# Fitting a nanobody to a DUF433 domain-containing protein

This site on a bacterial DUF433 domain-containing protein mixes hydrophobic side chains with charged ones across a mostly helical surface. A binder must cover the former without stripping water from charges it cannot partner.

Target sequence: MSKLPVISEHICMTPGVCGGKPRIAGHRIKVQDIVIWYEEMGLSPDEIVSRHPTITLADVYAALTYYYDNFQEIRKAILEDDRLETEMRSSLSS

Starting nanobody (VHH): QVQLQESGGGLVQAGGSLRLSCAASGFTVSGYRSGWYRQAPGKEREFVAAIMGKRFKYYADSVKGRFTISRDNAKNTVYLQMNSLKPEDTAVYYCAARDLLYIDTPSYWGQGTQVTVSS

Predicted starting complex, target first:
Amino acid sequence: MSKLPVISEHICMTPGVCGGKPRIAGHRIKVQDIVIWYEEMGLSPDEIVSRHPTITLADVYAALTYYYDNFQEIRKAILEDDRLETEMRSSLSS
Amino acid sequence: QVQLQESGGGLVQAGGSLRLSCAASGFTVSGYRSGWYRQAPGKEREFVAAIMGKRFKYYADSVKGRFTISRDNAKNTVYLQMNSLKPEDTAVYYCAARDLLYIDTPSYWGQGTQVTVSS
């Protein structure tokens, strides 16, 4: 029996993980991280996977699909992270 | 190592203009999210403007229409053009940058440049 690919198996939201924001399932890479790398930095999906080899091309394309289906949500999340930058610094967890 | 050096601050009359510069070393500004923050005496630091990638420019509501953020990749420098300055814009202005290539990276900050707007 063949299993149909579904985007919902690649993208999840979990309270308390990455602020509950959409992310690649099993990873701390958020949909918005993929968007920044792809659209703003011009990295190809292959380049993204090369730099983050624990995720797959399917993960990357699922994140981009989620983004285009949820455009306003993800763009607001990118802007919101800018305003909270000092409060979200990881240097405190060294 | 990443270093940020602000310049261009000073004393200016209300209605005047200043252009702040943030010269970066140790990284390429096109691969970073860069921004400006300010802190007036007795107040918390507040966001002013940020630039990221090809098209994301963000502004605080209090400066929108008066301030313009830009980037010169050849000079590895980020600018803040401040027009129609008001006394309430008086603050120390800090440049900040965060690496976009990795998640959970720390922000780097400059030492700040004083902007004083007299009435």

Every structure and binding outcome here is computed rather than measured. Numbering is sequential along each chain, with no antibody scheme. Each step modifies the incumbent, the best design so far.

## Step 1: Y to G at position 58, S to Q at position 107

Q: Relative to the starting design, is the G58/Q107 variant a tighter or a looser binder?

A: Tighter, as predicted, and it becomes the incumbent. The starting nanobody cannot be placed reliably. Now G58 in CDR2 grazes target L79, and Q107 in CDR3 grazes target D81, contacts too faint to explain the gain.

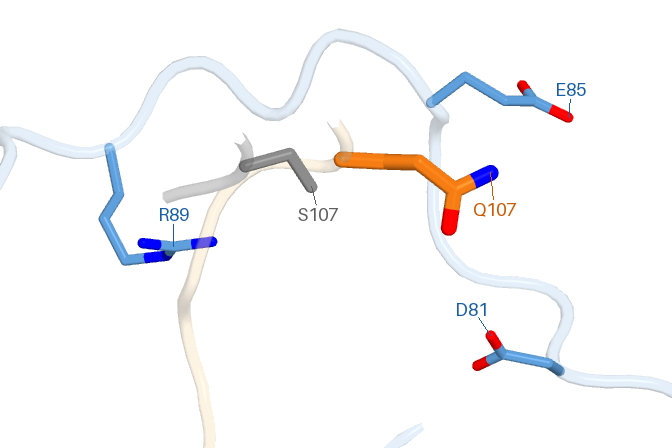
S to Q at position 107, with the old side chain gray, the new one orange, and target D81, E85 and R89 blue. Each close-up shows one of several predicted models, with close polar atoms joined by dashes; a bond that most other predictions lack is treated as absent in the text.

## Step 2: F to L at position 56, A to Y at position 96

Q: Is the L56/Y96 variant a stronger binder than the incumbent?

A: No, it is predicted to be weaker. F56 in CDR2 rests against target E40, R75, I78 and L79, while A96 in CDR3 has no lasting contact. The variant's placement is uncertain, and neither substitution can be singled out.

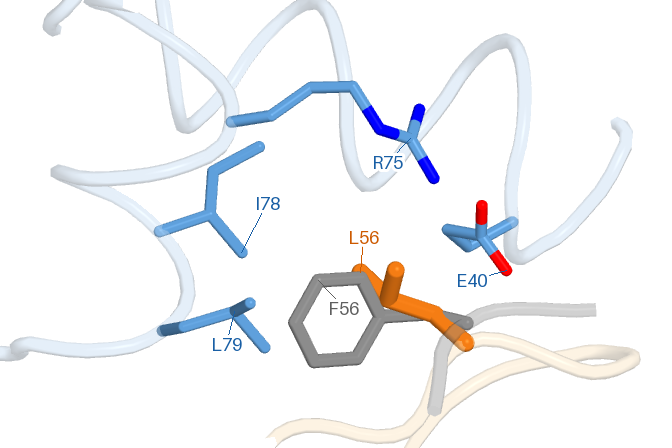
F to L at position 56, beside target E40, R75, I78 and L79.

## Step 3: M to I at position 52, R to H at position 55, F to P at position 56

Q: Which binds more tightly, the I52/H55/P56 variant or the incumbent?

A: The incumbent, by prediction. Its M52 touches target I36, and its backbone at 55 and 56 hydrogen-bonds to target E40. The variant finds no dependable position, perhaps partly because proline lacks a backbone NH to donate.

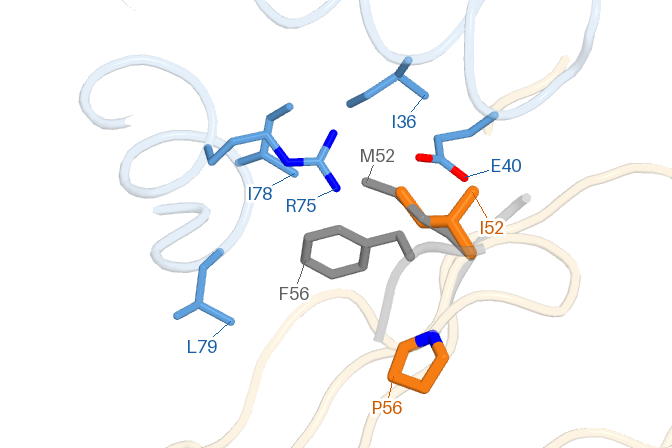
F to P at position 56 and M to I at position 52, overlaid on the earlier pose near target I36, E40 and I78.

## Step 4: F to L at position 56, T to G at position 105

Q: Is the L56/G105 variant tighter or looser than the incumbent?

A: Looser, as modelled, with no clear docking. T105 in CDR3 only skims target R83 and E87, so losing the F56 ring seems the likelier cause, though glycine may also loosen the loop.

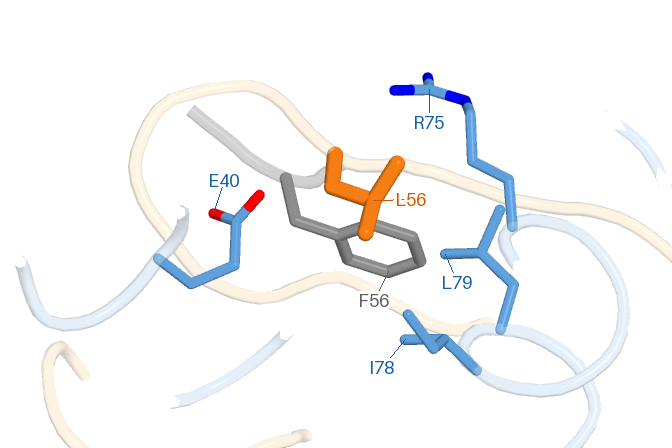
F to L at position 56, with target E40, R75, I78 and L79.

## Step 5: F to M at position 56, D to W at position 104

Q: Is the M56/W104 variant a stronger binder than the incumbent?

A: No, its computed binding is weaker. The substitutions remove both the F56 ring and the CDR3 carboxylate that pairs with target R28 and R83. No trustworthy arrangement replaces those contacts.

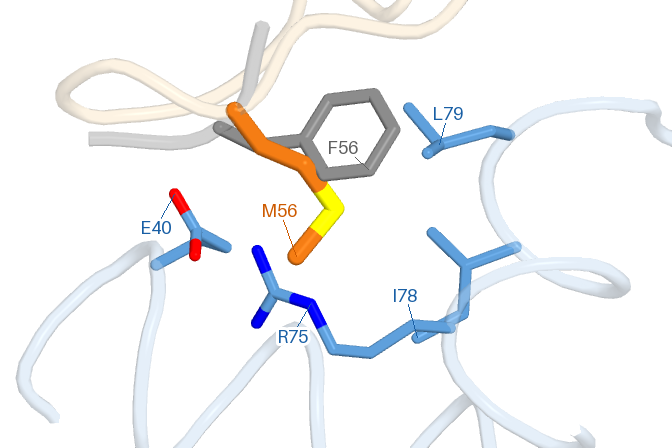
F to M at position 56, near target E40, R75, I78 and L79.

## Step 6: R to Y at position 33, R to Q at position 98, Y to F at position 102

Q: Compare the Y33/Q98/F102 variant with the incumbent: which binds more tightly?

A: The incumbent, by a wide predicted margin. R33 in CDR1 and R98 in CDR3 form salt bridges with target D81, whereas binder Y102 has no steady partner. Losing both positive charges plausibly explains why the variant cannot be placed.

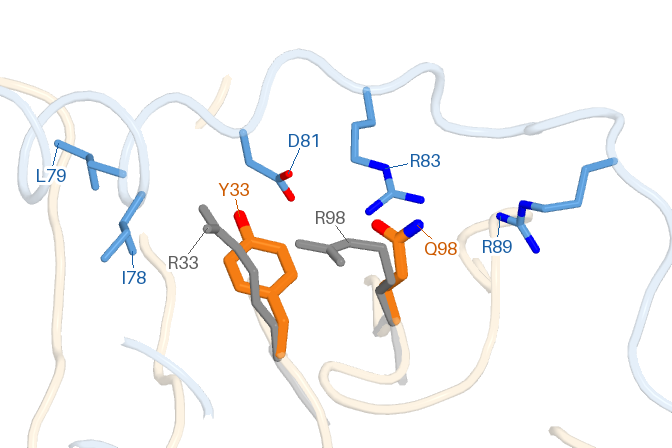
R to Y at position 33 and R to Q at position 98, overlaid on the earlier pose near target I78, L79 and D81.

## Step 7: G to R at position 53, D to W at position 104

Q: Relative to the incumbent, is the R53/W104 variant tighter or looser?

A: Far looser in the prediction, with its orientation unresolved. Binder D104 again loses its salt bridges, and arginine may crowd CDR2 where G53 just reaches target E40.

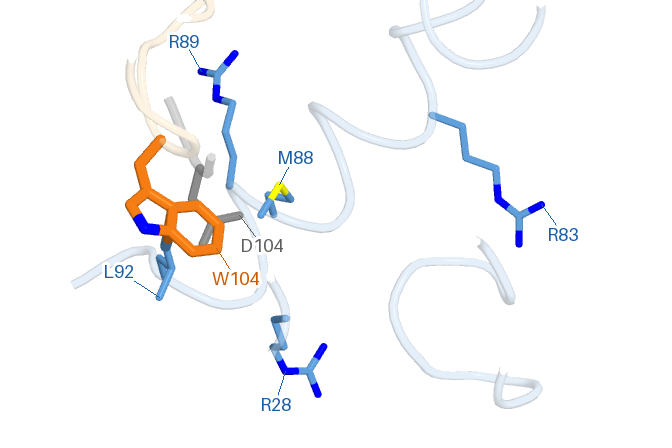
D to W at position 104, near target R28 and R83.

## Step 8: G to A at position 58, I to M at position 103

Q: Is the A58/M103 variant stronger than the incumbent?

A: No, it is expected to be far weaker. I103 in CDR3 nestles against target R28, D33 and W37, while the variant has no settled placement. Flexible methionine may fit worse than branched isoleucine, or the added methyl at 58 may interfere.

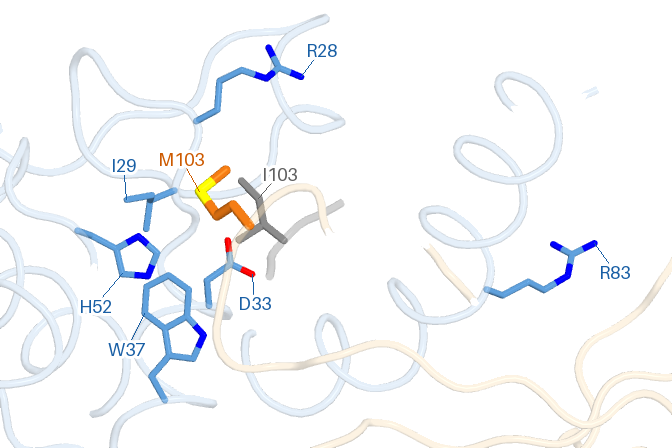
I to M at position 103, among target R28, D33 and W37.

## Step 9: K to R at position 54, F to L at position 56, A to Y at position 96

Q: Which binds more tightly, the R54/L56/Y96 variant or the incumbent?

A: The variant, by prediction, so all three substitutions carry forward. R54 in CDR2 keeps lysine's backbone hydrogen bonds to target E40, leans against that residue, and adds a bond to the backbone of target E39. L56 still covers target R75, I78 and L79. Y96 hydrogen-bonds to target D82 and meets target T86.

The nanobody shifts, bringing framework Y37 onto target T86 and E87, while its R33 releases the target backbone. Only R54 distinguishes this variant from step 2, so arginine makes the difference in this setting, probably through its extra hydrogen-bond donors.

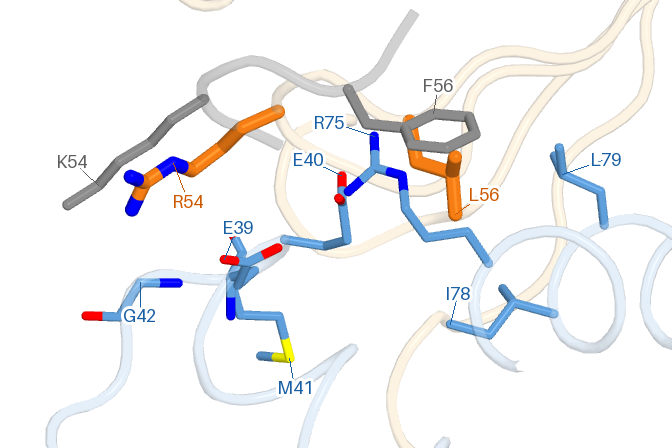
F to L at position 56 and K to R at position 54, near target E39, E40, I78 and L79.

## Step 10: Y to A at position 96, T to G at position 105, Q to D at position 107

Q: Is the A96/G105/D107 variant tighter or looser than the incumbent?

A: Far looser, as computed. A96 gives up tyrosine's contacts with target D82 and T86, while G105 retains a backbone bond to target R89. D107 trades glutamine's hold on target T86 for a salt bridge with target R89, apparently too little compensation.

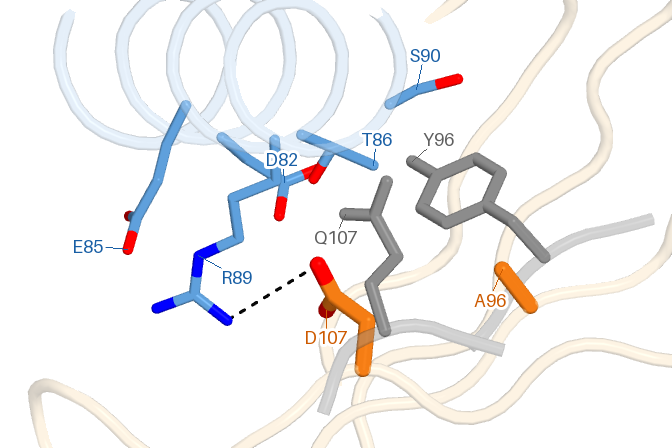
Q to D at position 107 and Y to A at position 96, near target D82, T86 and R89.

## Step 11: R to K at position 54, G to Y at position 58

Q: Is the K54/Y58 variant a stronger binder than the incumbent?

A: No, it is predicted to be far weaker, and its docking becomes unreliable. Lysine keeps the charge but may miss arginine's bond to the target E39 backbone, consistent with step 9. Tyrosine's bulk near target L79 could also hurt.

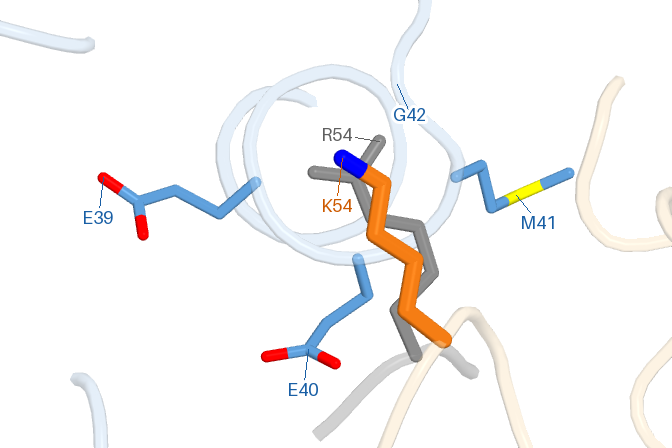
R to K at position 54, beside target E39, E40, M41 and G42.

## Step 12: V to S at position 29, L to Q at position 100

Q: Compare the S29/Q100 variant with the incumbent: which binds more tightly?

A: The variant, as modelled, and it becomes the incumbent. S29 in CDR1 brushes target M41, where valine has no regular contact. Q100 in CDR3 preserves leucine's packing against target I36 and M41, and its backbone gains a hydrogen bond to target W37. Binder R98 also gains a salt bridge with target E85, suggesting a better-seated loop, though neither substitution is tested alone.

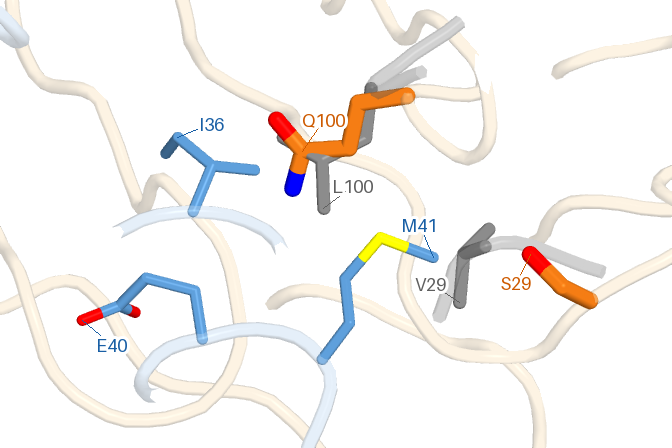
L to Q at position 100 and V to S at position 29, near target I36, E40 and M41.

## Step 13: L to I at position 56, R to W at position 98

Q: Relative to the incumbent, is the I56/W98 variant tighter or looser?

A: Far looser by prediction, with no convincing placement. Tryptophan removes a positive charge near target R89 but forfeits salt bridges with target D82 and E85. That probably costs more than it saves, and isoleucine's different branching may contribute.

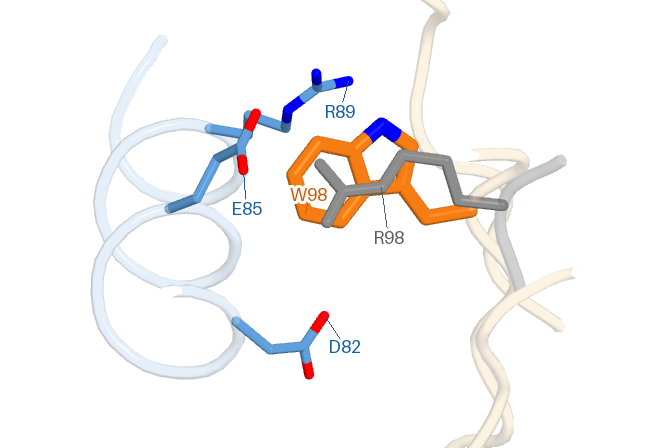
R to W at position 98, overlaid on the earlier pose near target D82, E85 and R89.

## Step 14: G to R at position 53, P to K at position 106

Q: Is the R53/K106 variant stronger than the incumbent?

A: No, its expected binding is far weaker. R53 reaches target M41, but binder R54 loses its backbone-to-backbone bond with target E40. CDR3 position 106 stays in marginal contact with target R89. Replacing glycine and proline may distort their loops.

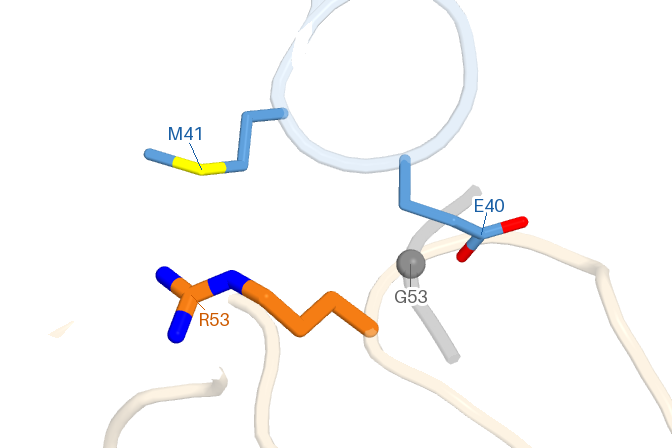
G to R at position 53, beside target E40 and M41.

## Step 15: L to Y at position 56, Q to E at position 100

Q: Which binds more tightly, the Y56/E100 variant or the incumbent?

A: The incumbent is predicted to, by far. As the nanobody shifts, Y56 gains packing against target E40 but leaves target R75 and L79, and E100 loses target I36. Added polarity may suit these partly hydrophobic patches poorly.

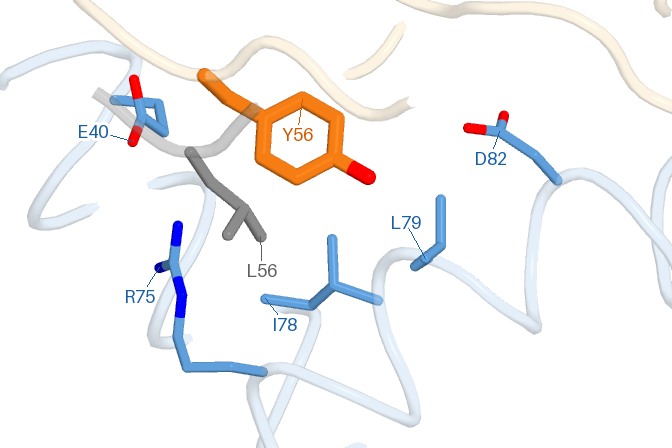
L to Y at position 56, near target E40, R75, I78 and L79.

## Step 16: S to G at position 29, L to F at position 56

Q: Is the G29/F56 variant tighter or looser than the incumbent?

A: Far looser, as computed. F56 keeps leucine's contacts and adds packing against target E40, but binder G53 loses its backbone bond to that residue, and G29 no longer reaches target M41. These small changes do not readily explain so large a drop.

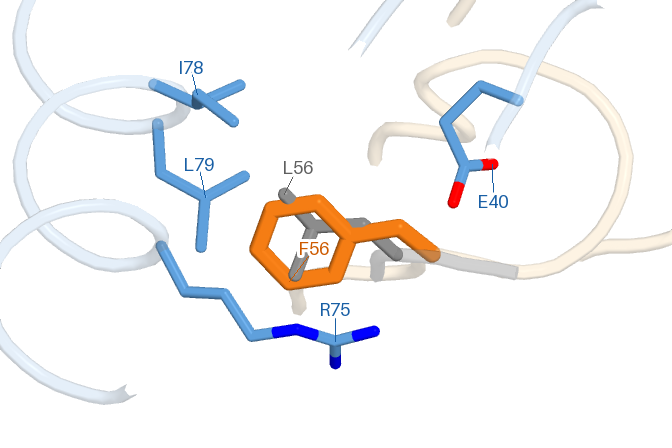
L to F at position 56, with target E40, R75, I78 and L79.

## What this target wants from a binder

The best design comes from step 12 and carries S29, R54, L56, G58, Y96, Q100 and Q107. It is predicted to bind far better than the start, with moderate confidence in its interface.

Final sequence: QVQLQESGGGLVQAGGSLRLSCAASGFTSSGYRSGWYRQAPGKEREFVAAIMGRRLKGYADSVKGRFTISRDNAKNTVYLQMNSLKPEDTAVYYCYARDQLYIDTPQYWGQGTQVTVSS

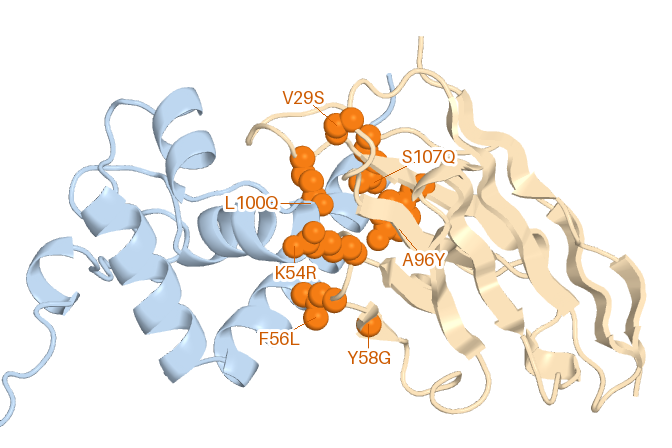
The final complex, with the target pale blue, the binder pale orange, and side chains that differ from the start as orange spheres.

The predictions favor a CDR2 whose backbone at 53 to 56 hydrogen-bonds to target E40, with glycine at 53, arginine at 54 and, alongside that arginine, leucine at 56 against target I78 and L79. They favor binder R33, R98 and Y96 around target D82, and binder Y37 and Q107 along target T86. Uncharged Q100 and branched I103 cover the patch around target I36, W37 and M41.

They disfavor variants that remove the salt-bridging arginines, enlarge 53 or 58, shrink 96, or put acids at 100 or 107. Because those substitutions come with others, each individual warning remains an inference.